Q: The target is an EthD domain-containing protein: MIKLVAVVRRKEDIGFEEFQHLWCEEHPQLVLQMPGVRRYSQNLAFEGRTRTWPLDGVAEVWFDDKRAVREAFASEAGAAATEHEKTFAGEVTWFLAEEIAYERGTEQ
The starting binder is a nanobody, numbered sequentially: EVQLVESGGGVVQPGGSLRLSCAASGFTSKYGFMYWYRQAAGIERELIAAILSTGLAQYADSVKGRFTISRDNSENTMYLQMNSLRAEDTGLYYCVKTQFVRGRSPRIIFVWGQGTLVTVSS

A: All structures and outcomes discussed here are a model's predictions, plausible but not verified by measurement.

Q: Would dropping the binder mutation L52->F mean missing a better design?

A: No, predicted binding declines. In CDR2, L52 rests against the target's E26, L30 and H84. The mutant cannot be placed reliably, so crowding by the larger ring is only a guess.

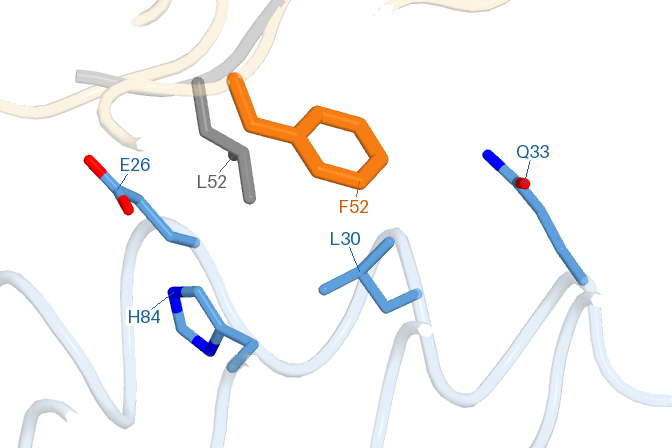
L52->F with target E26, L30, Q33 and H84; the old side chain is gray, the new one orange and the target residues blue. Dashes in these pictures mark polar contacts in a single prediction; the text follows the consensus of the predictions, so the two can differ.

Q: How does predicted affinity change with Q58->L?

A: It falls. Q58 in CDR2 hydrogen-bonds to the target's Q33, which leucine's side chain cannot do. That may be the cost, though the mutant's position is uncertain.

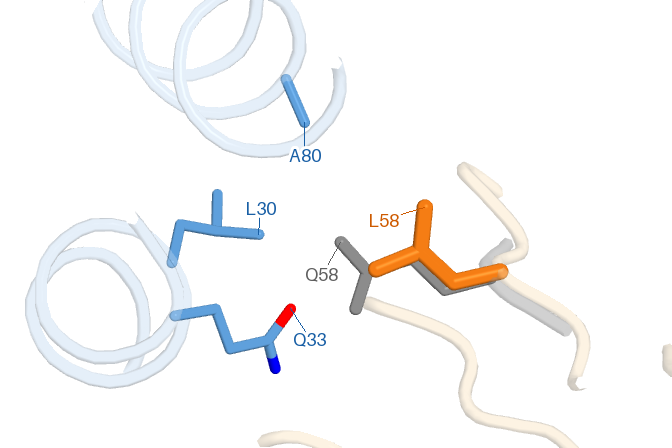
Q58->L with target L30, Q33 and A80.

Q: Does Y31->A disrupt association with the target?

A: Yes, severely, the model predicts. Y31 in CDR1 lies against the target's H21, L22 and E26. No dependable complex emerges, but alanine is presumably too small to cover that patch.

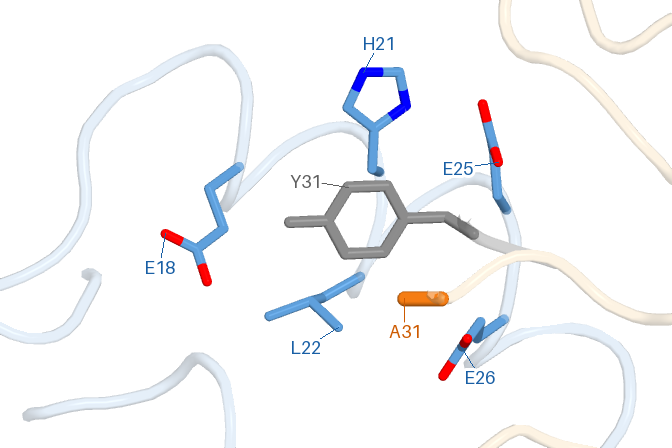
Y31->A with target H21, L22 and E26.

Q: What happens to binding in the Y31->W mutant?

A: It likely goes down, though less than with alanine. The binding arrangement is again unresolved; tryptophan may preserve some aromatic contact while fitting the patch poorly.

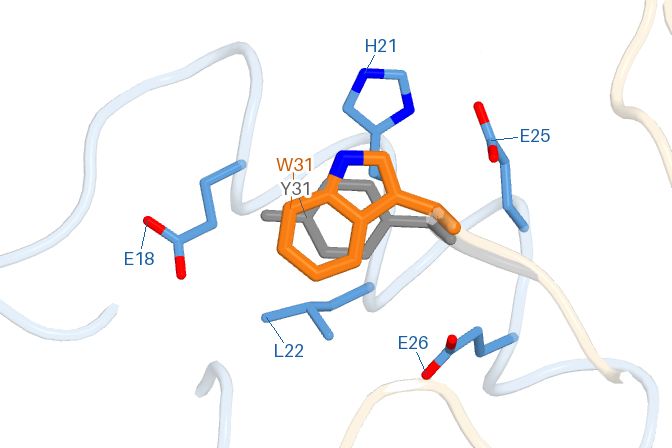
Y31->W with target H21, L22 and E26.

Q: Does F110->Y loosen the binder's hold?

A: No, the predicted hold becomes far firmer, and this mutant replaces the start as the running best. Either ring at this CDR3 position only grazes the target's Q29, so direct contact doesn't explain the gain. The binder's T98 now settles against the target's E25, suggesting an indirect effect.

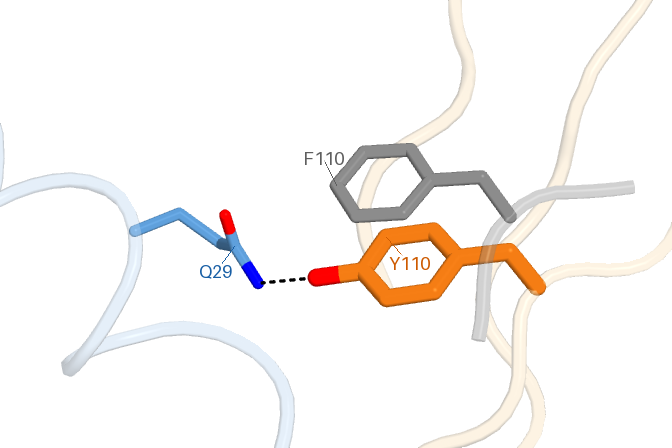
F110->Y with target Q29.

Q: Would I miss a better binder by leaving out F100->Y?

A: No, binding is expected to decline. F100 in CDR3 spans the target's Q20, C24 and E25, whereas tyrosine keeps only E25. The binder's T98 also loses its hydrogen bond and packing with E25, so the added hydroxyl may shift the loop.

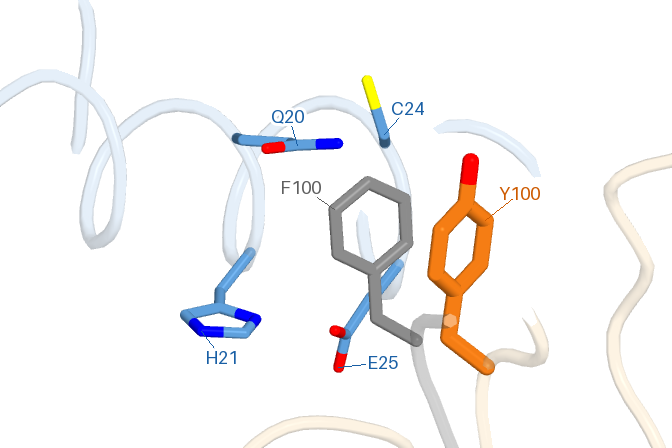
F100->Y with target Q20, C24 and E25.

Q: Describe the change in predicted affinity from Y110->K.

A: It holds about steady, and tyrosine stays. The light touch on the target's Q29 gives way to no consistent contact. Since lysine does about as well, polarity may matter more here than a ring.

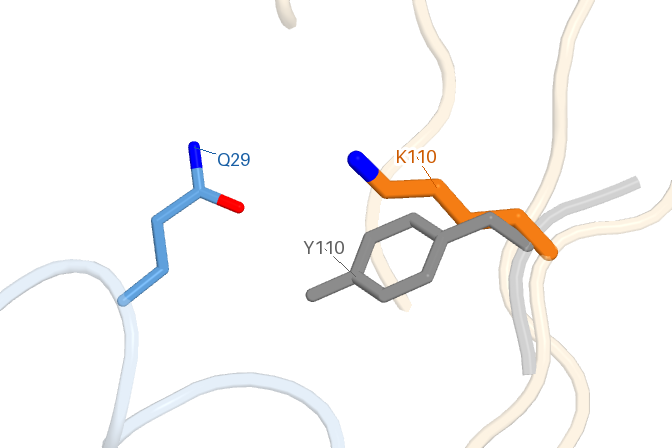
Y110->K with target Q29.

Q: Does T98->K disrupt association?

A: Yes, modelled association suffers greatly. T98 in CDR3 nestles against the target's E25 and hydrogen-bonds to it. Lysine could in principle pair with glutamate, but no reliable placement is found, perhaps because it is too long.

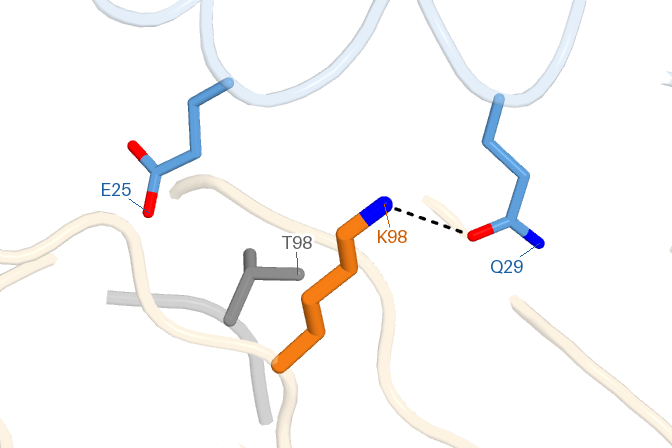
T98->K with target E25 and Q29.

Q: What happens to binding with F33->V?

A: It likely goes up sharply, and V33 joins Y110 in the running best. This CDR1 position switches from the target's Q29 and L30 to E26 and Q29. The binder's Y35 and L52 gain packing against Q29, and its S53 gains a backbone hydrogen bond to E26, although Q58 loses its bond to the target's Q33. The smaller side chain may let its neighbors sit closer to the helix.

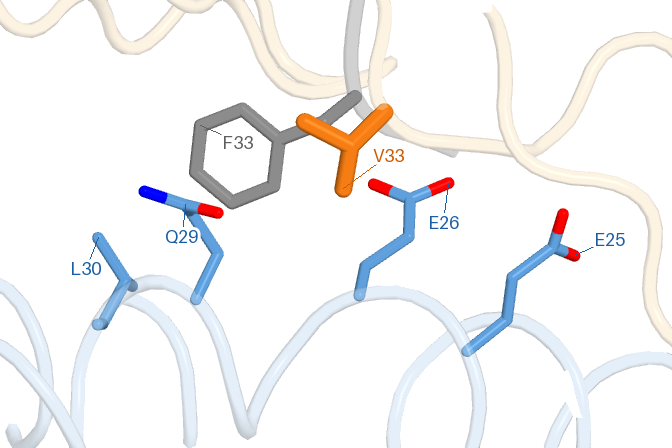
F33->V with target E26, Q29 and L30.

Q: Does G32->K reduce how well the binder holds on?

A: Yes, the computed hold is much weaker. G32 in CDR1 makes a backbone hydrogen bond to the target's E26; lysine loses it and leans on the target's H21. The binder's Y31 gains a backbone bond to H21 but loses its packing there and its contacts with the target's E18. Despite new contacts elsewhere, the loop seems to need glycine's small size or flexibility.

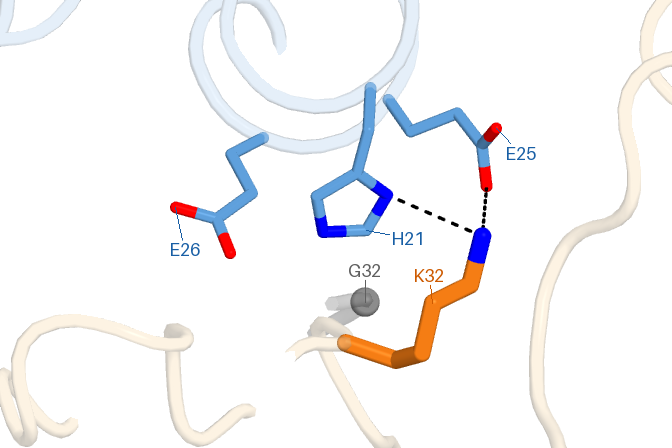
G32->K with target H21, E25 and E26.

Q: If I drop T54->L, do I miss a better binder?

A: No, predicted binding is about the same, so threonine stays. T54 in CDR2 skims the target's E26, H84 and T87. Leucine makes fuller contact with T87, without evident benefit.

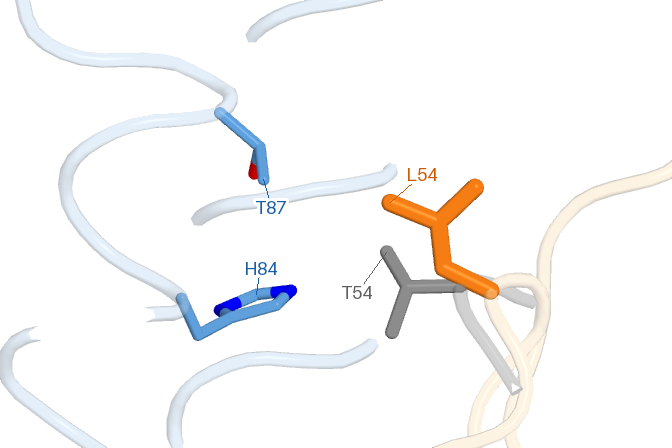
T54->L with target H84 and T87.

Q: How does predicted affinity respond to F100->L?

A: It holds roughly steady, and phenylalanine is kept. Leucine still meets the target's Q20 and E25, trading C24 for H21. Nonpolar bulk appears sufficient here, even without a ring.

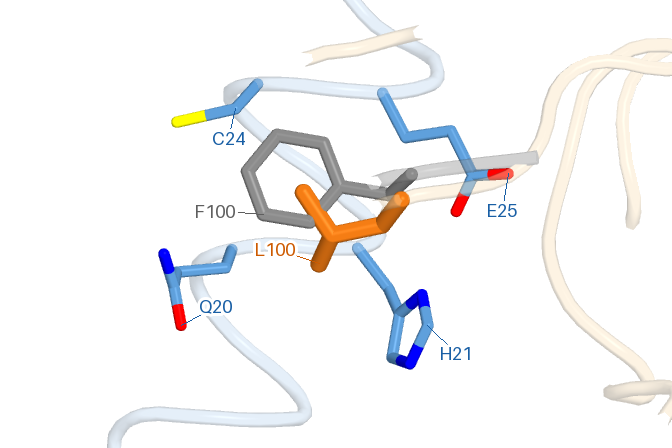
F100->L with target Q20, H21, C24 and E25.

Q: Does F100->H disrupt association?

A: Yes, predicted association weakens. Histidine touches and hydrogen-bonds to the target's Q20 but gives up C24 and E25. The new bond apparently cannot replace the broader packing.

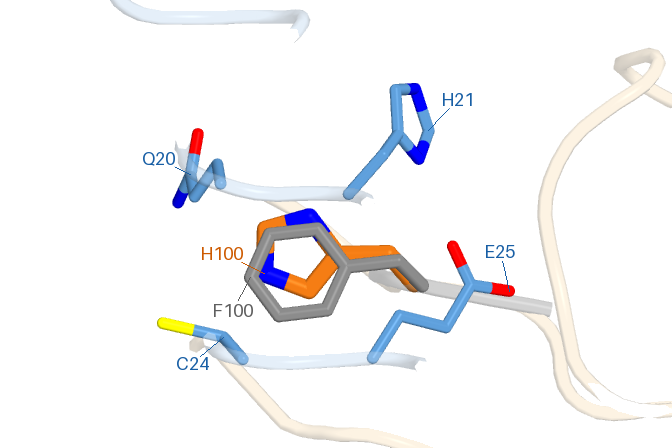
F100->H with target Q20, C24 and E25.

Q: What happens to binding in the L56->V mutant?

A: It likely stays put, and leucine remains. L56 in CDR2 reaches the target's L30 and A80, while the shorter valine only brushes L30, suggesting those contacts contribute little.

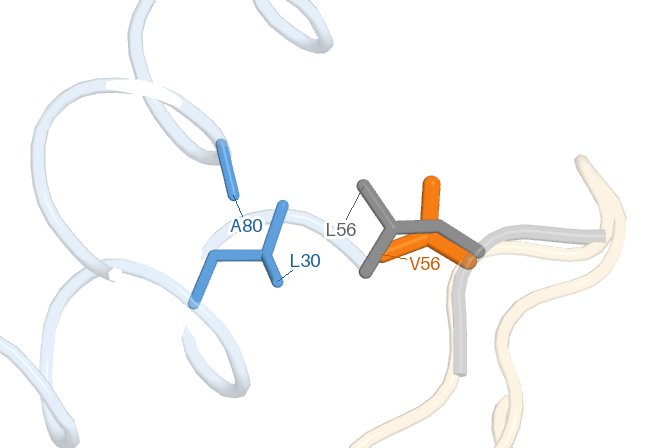
L56->V with target L30 and A80.

Q: On the current running best, does L52->F weaken the hold?

A: No, the modelled hold becomes firmer, and F52 is carried forward. The ring keeps the target's E26, Q29 and L30 but loses H84. The binder's T54 gains packing with target T87, while Q58 and Y110 gain hydrogen bonds to target Q33 and Q29, respectively. In exchange, the target's Q29 loses packing from binder Y35 and a bond from Q58, and its A80 loses binder L56.

This same mutation hurts the starting design. V33 may make room for the ring, but Y110 is also present now, so neither can be credited alone.

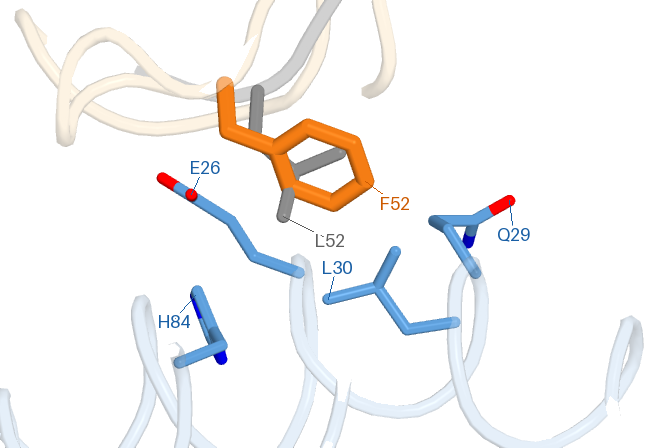
L52->F with target E26, Q29, L30 and H84.

Q: Would skipping F100->Y in this background mean missing a better binder?

A: No, it is predicted to bind about the same, so F100 stays. Tyrosine loses the target's H21 but retains Q20, C24 and E25, adding a hydrogen bond to Q20. Keeping that span may be why it is tolerated this time.

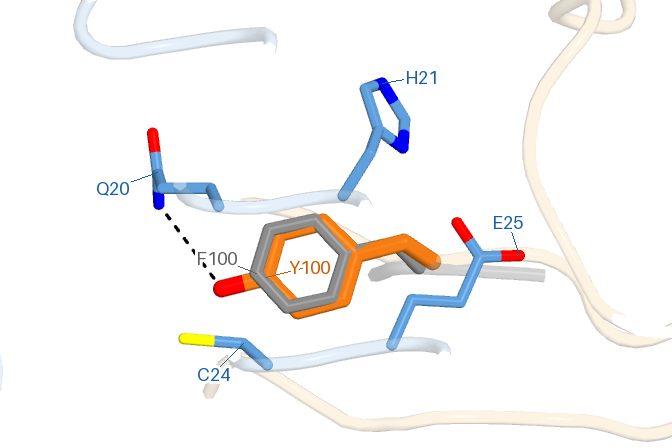
F100->Y with target Q20, H21, C24 and E25.

Q: Describe what S53->I does to predicted affinity.

A: It falls. S53 in CDR2 hydrogen-bonds to the target's E26 through both backbone and side chain. Isoleucine keeps the backbone bond but replaces the hydroxyl's bond with packing, probably a poor trade beside a carboxylate. The binder's T54 also leaves target T87, while its S29 gains a bond to target H21.

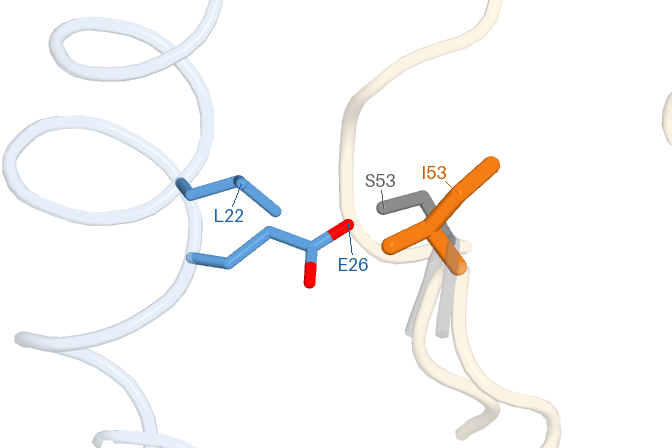
S53->I with target L22 and E26.

Q: Does Y31->F disrupt association?

A: No, computed association is essentially unaffected, and tyrosine is retained. Both rings cover the target's E18, H21 and L22. Only the hydrogen bond to E18 disappears, suggesting the ring matters more than its hydroxyl.

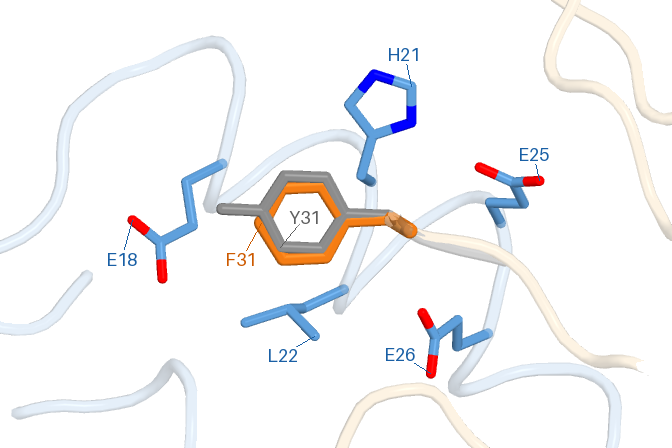
Y31->F with target E18, H21 and L22.

Q: Which design ranks highest overall?

A: F33->V + L52->F + F110->Y, which has a confidently modelled interface and is predicted to bind far better than the start. Its sequence is: EVQLVESGGGVVQPGGSLRLSCAASGFTSKYGVMYWYRQAAGIERELIAAIFSTGLAQYADSVKGRFTISRDNSENTMYLQMNSLRAEDTGLYYCVKTQFVRGRSPRIIYVWGQGTLVTVSS

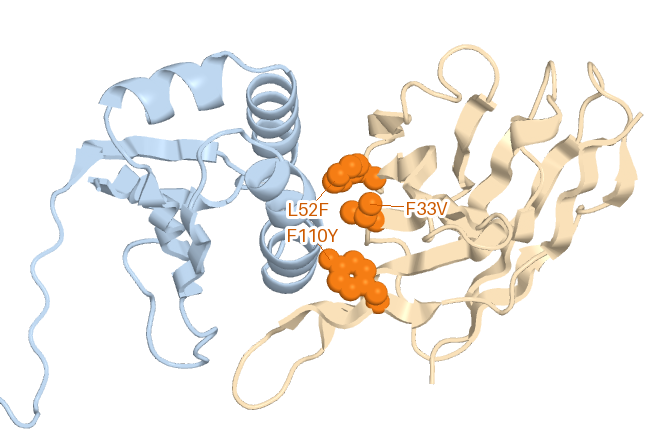
The final complex, with the target pale blue, the binder pale orange and the side chains that differ from the start as orange spheres.

Q: What does this target want from a binder?

A: The predictions favor a close fit along the target's helical surface from E18 to Q33. Its E26 takes hydrogen bonds from the binder's G32 and S53, and its E25 from T98, so those binder positions are best kept small, with hydroxyls at 53 and 98. The binder's Y35 and Q58 supply polar partners for the target's Q29 and Q33.

Elsewhere on the binder, they favor tyrosine or phenylalanine at 31, phenylalanine or leucine at 100, and tyrosine or lysine at 110. Compact valine suits 33, and phenylalanine at 52 helps with V33 and Y110 in place. Positions 54 and 56 look tolerant.

They argue against lysine at 32 or 98, alanine or tryptophan at 31, isoleucine at 53, leucine at 58 and histidine at 100, where tyrosine is at best neutral.